Editing a minibinder against a Pseudomonas HEPN domain protein

The target was a HEPN domain-containing protein from Pseudomonas.

Target sequence: MLLRTRSAIDECELHLNDSGAWNTEVESYLTQYILVILCADVQQTVYKLLDARISDSKSKDLGLKSFAYSMGVRCLRSFVKSELSKFLALFGDDVRESFNARLDDRVVTTYNNAVSKRHDVAHNSGVTTTFRELSDIYLSAVTILQAMDASLNRVGAGE

Starting minibinder sequence: MSKEQKKKLKKILKAAIDDLEMEDEDLENQDIDDEEMKKLSEDDRKIIQEIIDGFERLVKKLS

Predicted structure:
Amino acid sequence: MLLRTRSAIDECELHLNDSGAWNTEVESYLTQYILVILCADVQQTVYKLLDARISDSKSKDLGLKSFAYSMGVRCLRSFVKSELSKFLALFGDDVRESFNARLDDRVVTTYNNAVSKRHDVAHNSGVTTTFRELSDIYLSAVTILQAMDASLNRVGAGE
Amino acid sequence: MSKEQKKKLKKILKAAIDDLEMEDEDLENQDIDDEEMKKLSEDDRKIIQEIIDGFERLVKKLS
Repeated sequence: MLLRTRSAIDECELHLNDSGAWNTEVESYLTQYILVILCADVQQTVYKLLDARISDSKSKDLGLKSFAYSMGVRCLRSFVKSELSKFLALFGDDVRESFNARLDDRVVTTYNNAVSKRHDVAHNSGVTTTFRELSDIYLSAVTILQAMDASLNRVGAGE
Repeated sequence: MSKEQKKKLKKILKAAIDDLEMEDEDLENQDIDDEEMKKLSEDDRKIIQEIIDGFERLVKKLS
């Protein structure tokens, strides 16, 4: 999950080490680049989870499935944890509760800071995320998406 | 920084520019009719362009 982001982190880290560009504007721009890639990779992963959940429906009505996907995509804007939780409630309160129960406050805070900073940069403040924080941010995002996947699948599984 | 290190760094910066240009193209091609979503998309494109501009300046310095 998020393999494009993992690969970008690893490749950029190797180049920072090799070039000695730690603590320079190179590190800062590479960090911002990876945050952009991460947010795009998260968005595409959420869309894939939605598509998979709709495809699991026994319905043969492709038009209805296409409509459900389109409406689901329109519900998601910033991808902060609270938005994902509210979106999952559309599948049932038990799905949202399962999602929330799988996450701790540290993971949610780390994830939200990364996603929110992307949306806030154009307005005001410099973002102070460091390259060395990106692995923890990556793992927190994977945890969010794994919790989402597990919560969407638990209802129909051979429980 | 050695000549070889500069060459490797320029390669990764140019690859990152290509990735960012693809993301910018994806944002441009989105069919958005919601004003809040349009503003978020515009903000993202500004951030991407700032990063591209920074990378291009760095590539020039390494030349």

All structures and binding effects described here were predicted by computation, and none was measured in a laboratory.

The first variant combined K39E, D43G and I51V in the binder's second helix. Lys39 had no lasting contact with the target, Asp43 rested against target Ala122, and Ile51 lay against target Gln32 and Tyr33. The modelled interface was essentially unchanged, and the starting design stayed. Glu39 and Gly43 made no stable contacts, while Val51 only grazed target Gln32, Tyr33 and Val121. The original packing may have mattered little, though combined edits can mask one another.

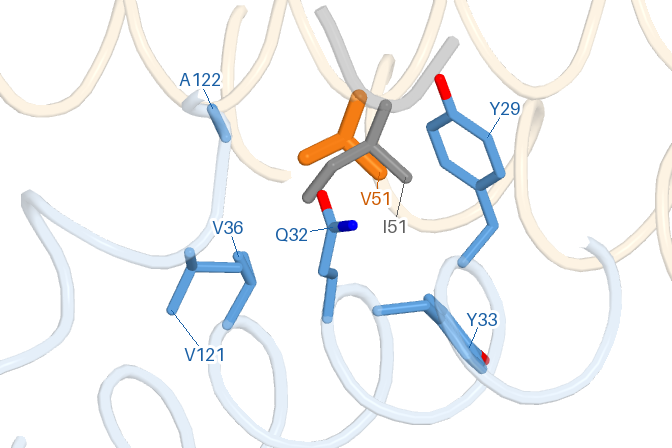
I51V near target Gln32, Tyr33 and Val121, with the old side chain gray, the new one orange and target residues blue. In every panel, a dashed line is a polar contact in that particular model; the description keeps to bonds found in a majority of the models.

E50W replaced a second-helix glutamate that just brushed target Tyr29. The modelled interface held level, and the edit was set aside. Trp50 settled against Tyr29, and binder Ile47 gained contact with target Arg118, but the extra contact brought no evident benefit.

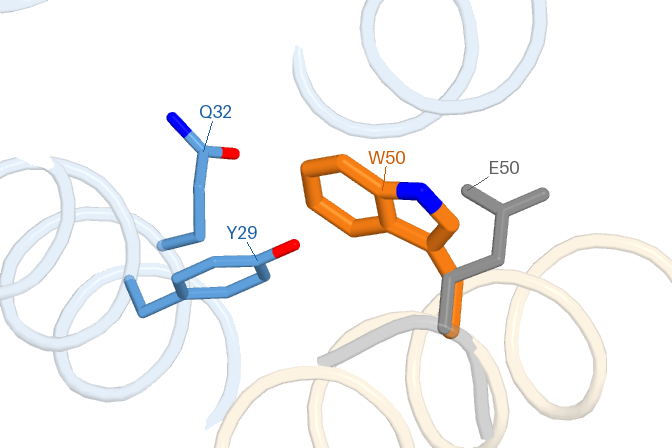
E50W beside target Tyr29 and Gln32.

D44M, in the same helix, removed an aspartate that formed a salt bridge with target Arg118. The modelled interface improved, making this the best design so far. Met44 lay against both Arg118 and target Val36. An arginine has a hydrocarbon stem as well as a charged tip, and covering that stem and the nearby valine was probably worth more than the charge pair.

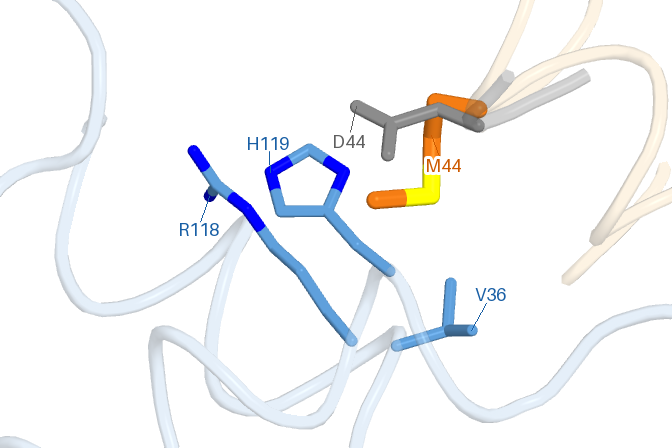
D44M with target Val36, Arg118 and His119.

Next came I47F, about a turn further along, where the isoleucine touched target Val121 and Ala122. This improved the modelled interface, and Phe47 was carried forward with Met44. The ring reached target Gln32 and Val36, suggesting that it filled space the smaller isoleucine had left open.

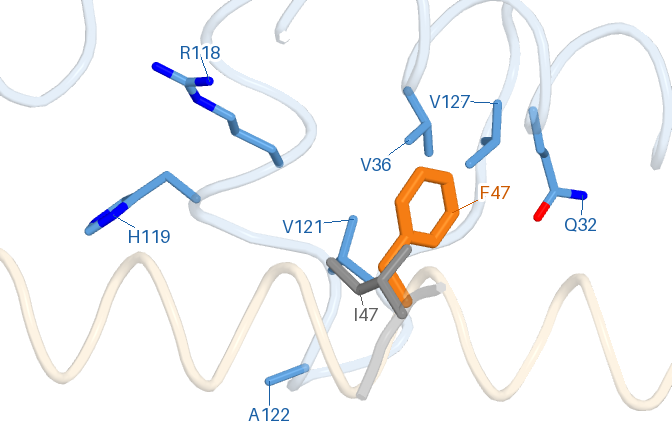
I47F among target Gln32, Val36, Val121 and Ala122.

In the first helix, I12H changed a residue nestled against target Glu11, Cys12 and His15. The modelled interface improved greatly, and His12 joined the best design so far. It touched the same target residues, so the contacts alone did not explain the gain. A flat, polar ring may suit this partly polar patch better than a branched hydrocarbon.

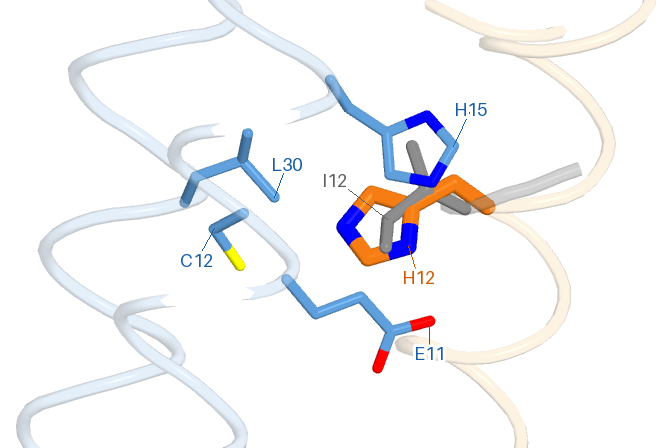
I12H facing target Glu11, Cys12 and His15.

The following variant brought together H12N, M37V and K61R. His12 occupied the patch just described, while in the second helix Met37 leaned on target Arg77 and Lys61 formed a salt bridge with target Glu25. The modelled interface deteriorated sharply, and the edits were discarded. Val37 and Arg61 preserved their predecessors' contacts, although binder Leu58 lost touch with Glu25. Asn12 hydrogen-bonded to target His15 but no longer lay against Glu11 or Cys12. Losing the ring was a plausible cause, but this variant could not single it out.

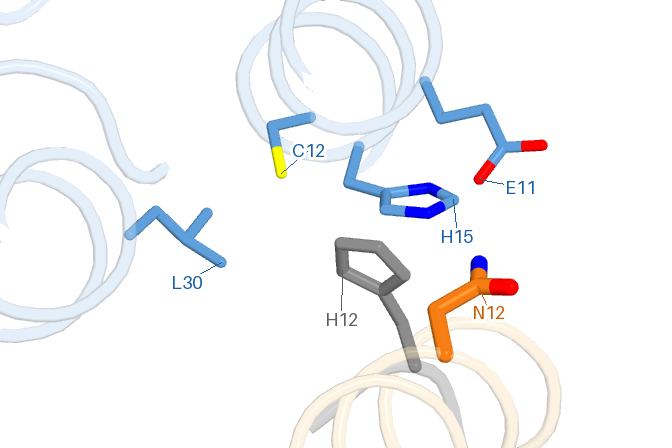
H12N beside target Glu11, Cys12 and His15.

M1Q, L40G and F55Y were then tried together. At the binder's tip, Met1 touched target Ser19. In the second helix, Leu40 skimmed target Arg77 and His119, and Phe55 sat against target Tyr29, Leu30 and Tyr33. A severe deterioration of the modelled interface followed, and none was kept. No reliable bound arrangement emerged, so new contacts could not be read. A hydroxyl at position 55 might have crowded its site, or glycine might have loosened the helix, but the edits could not be separated.

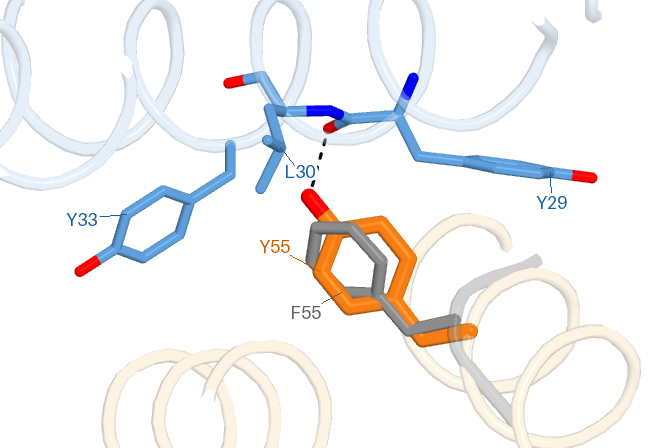
F55Y with target Tyr29, Leu30 and Tyr33.

L9Y enlarged a first-helix residue that contacted target Val26. The modelled interface deteriorated markedly, so Leu9 stayed. Tyr9 reached target His15 and Ser19 as well as Val26, and binder Lys8 gained a salt bridge with target Asp18. These additions did not account for the decline, though the rigid ring may have fitted awkwardly.

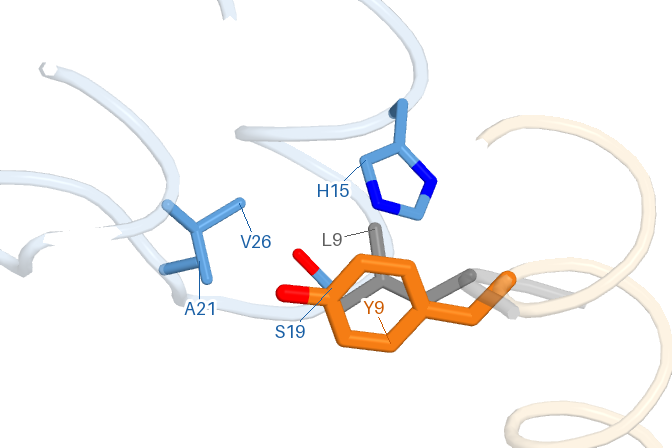
L9Y near target His15, Ser19 and Val26.

L9M replaced the same leucine, against target Val26, with methionine. This time the modelled interface stayed about the same, and the edit was not adopted. Met9 touched target His15 and Val26. Elsewhere, binder Gln5 gained contact with target Ser19, and binder Glu36 and Leu40 with target Arg77. The site seemed to accept a flexible nonpolar chain more readily than a bulky aromatic one.

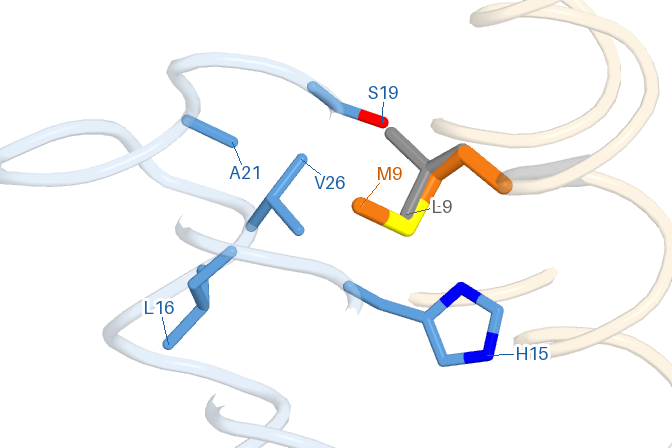
L9M near target His15 and Val26.

L20G removed a first-helix side chain that lay against target Tyr33 and Val36. The modelled interface deteriorated badly, and the leucine was retained. The variant could not be placed on the target with confidence. Glycine probably left a hole in the hydrophobic contact, and may also have weakened the helix.

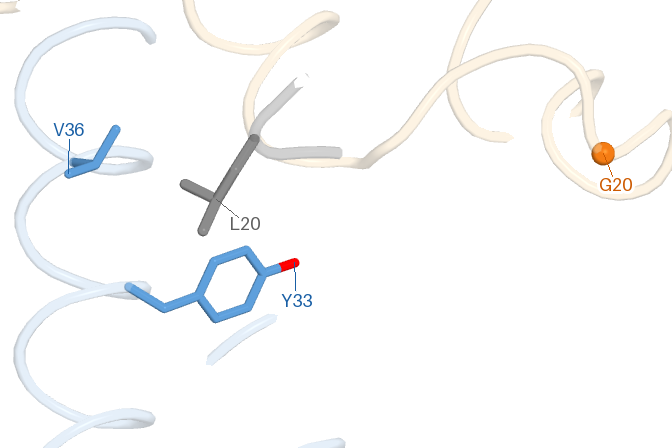
L20G near target Tyr33 and Val36, with the variant overlaid on the earlier design's pose.

In the loop between the binder's helices, D33T altered an aspartate that formed a salt bridge with target Arg74. Here the modelled interface deteriorated steeply, and the edit was dropped. The binding position became uncertain. Neutral threonine cannot pair charges with arginine, so the bridge may have been an anchor, though a change in loop shape was also possible.

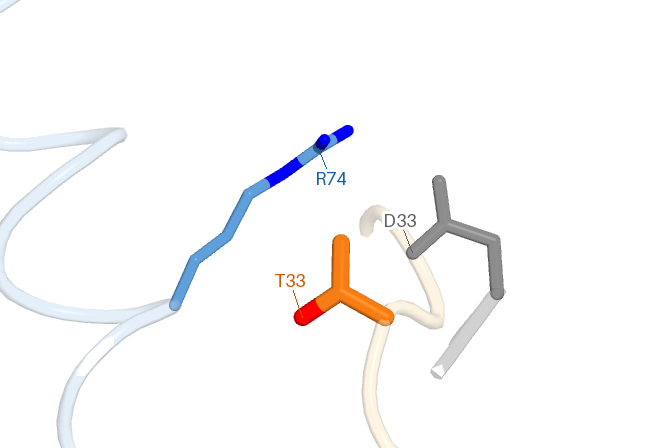
D33T near target Arg74, with the variant overlaid on the earlier design's pose.

L40E placed an acid where leucine lightly touched target Arg77 and His119. It made little difference to the modelled interface and was not carried forward. Glu40 only skirted target Arg77 and Arg118, forming no salt bridge. Being near opposite charges was apparently not enough.

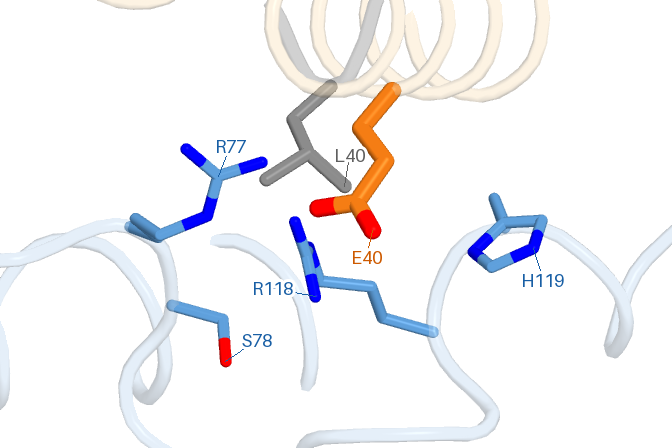
L40E near target Arg77, Arg118 and His119.

K8S shortened a first-helix lysine that had only glancing contact with target His15. The modelled interface remained much as before, and so the best design so far stood. Ser8 touched His15 just as faintly, suggesting that this position contributed little.

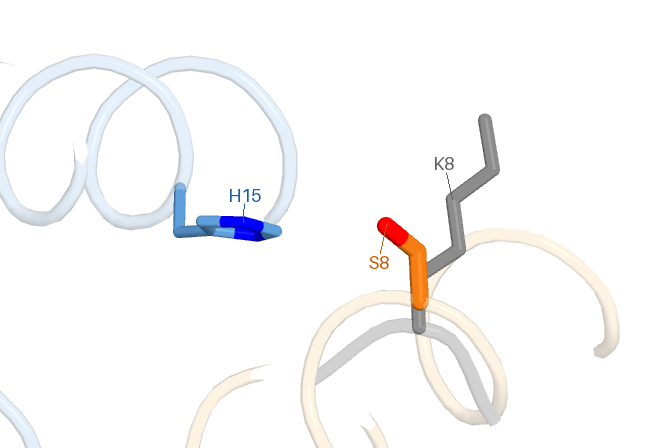
K8S beside target His15.

D18E lengthened an acid in the binder's first helix that had no persistent target contact. The modelled interface neither improved nor deteriorated appreciably, and Asp18 remained. Glu18 also failed to engage the target, which likely explained the indifference.

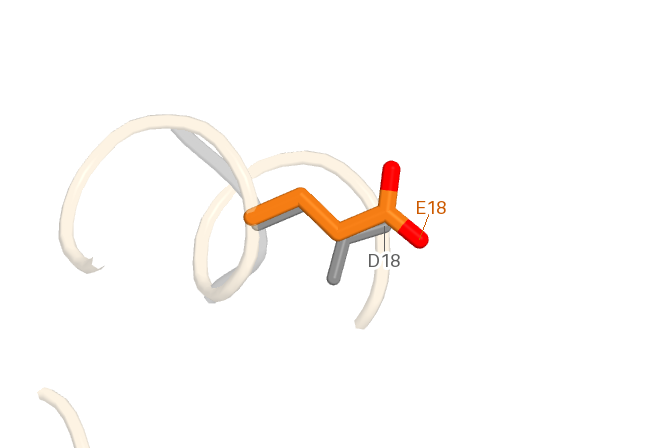
D18E, with no target residue close enough to be drawn.

F55W enlarged the ring that sat against target Tyr29, Leu30 and Tyr33. The result was a large deterioration of the modelled interface, and Phe55 was kept. No dependable placement of the binder was found. Since this edit came alone, it suggested a snug site with little room for a larger ring, which would also fit the earlier variant containing tyrosine.

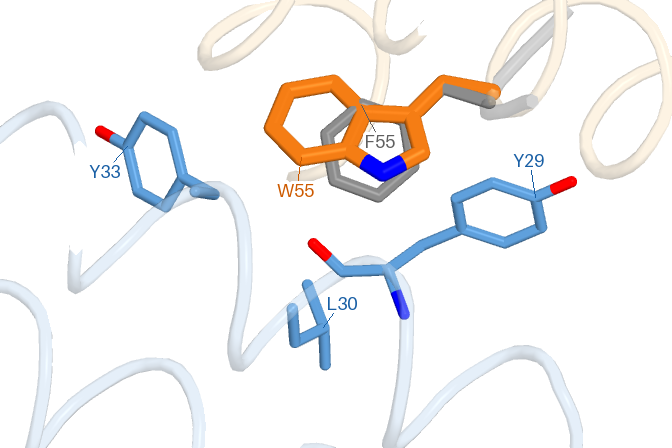
F55W with target Tyr29, Leu30 and Tyr33.

Another variant joined M37S, L40D and I51T in the second helix. Met37 had leaned on target Arg77, Leu40 had grazed target Arg77 and His119, and Ile51 had rested against target Gln32 and Tyr33. The modelled interface improved, and all three edits were kept. Ser37 still touched Arg77. Asp40 formed a salt bridge with target Arg118 and a hydrogen bond with His119, while Thr51 preserved the isoleucine's contacts and added a hydrogen bond to Gln32. Binder Glu23 and Phe47 gained contact with target Val36 and Leu35, respectively, while binder Glu36 lost a salt bridge with Arg77. The shorter aspartate may have positioned its charge better than glutamate had, but no single edit could take the credit.

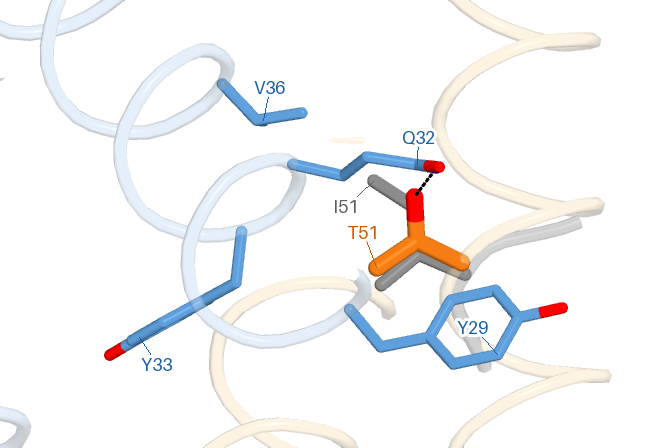
I51T beside target Gln32 and Tyr33.

That variant was the best design overall, carrying I12H, M37S, L40D, D44M, I47F and I51T. Its modelled interface was confidently predicted and greatly improved over the start.

Final sequence: MSKEQKKKLKKHLKAAIDDLEMEDEDLENQDIDDEESKKDSEDMRKFIQETIDGFERLVKKLS

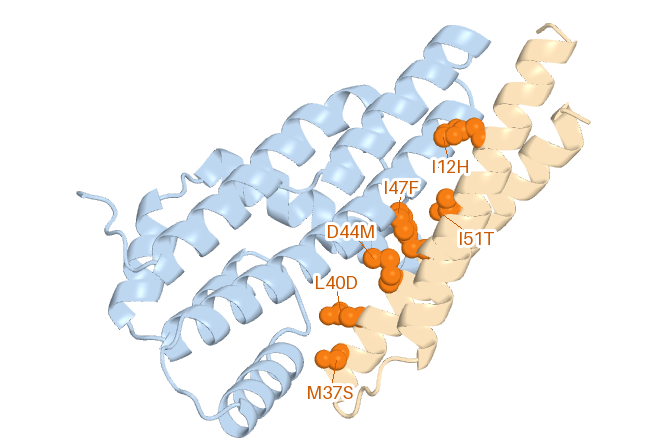
The final complex, with the target pale blue, the binder pale orange and side chains that differ from the start shown as orange spheres.

For this target, the predictions favor a well-fitted hydrophobic center on the binder: Leu20 against target Tyr33 and Val36, Phe55 against target Tyr29, Leu30 and Tyr33, and Met44 and Phe47 between target Val36 and Arg118. They favor histidine at binder position 12, facing target Glu11, Cys12 and His15, and leucine or methionine at position 9, facing target Val26.

Among polar contacts, the predictions favor keeping binder Asp33 opposite target Arg74. Binder Asp40, paired with target Arg118 and His119, and Thr51, bonded to target Gln32, were favored as a set with Ser37. They argue against tyrosine at binder position 9, glycine at 20, threonine at 33 and tryptophan at 55, while the edits tried at 8, 18 and 50 offered no predicted gain.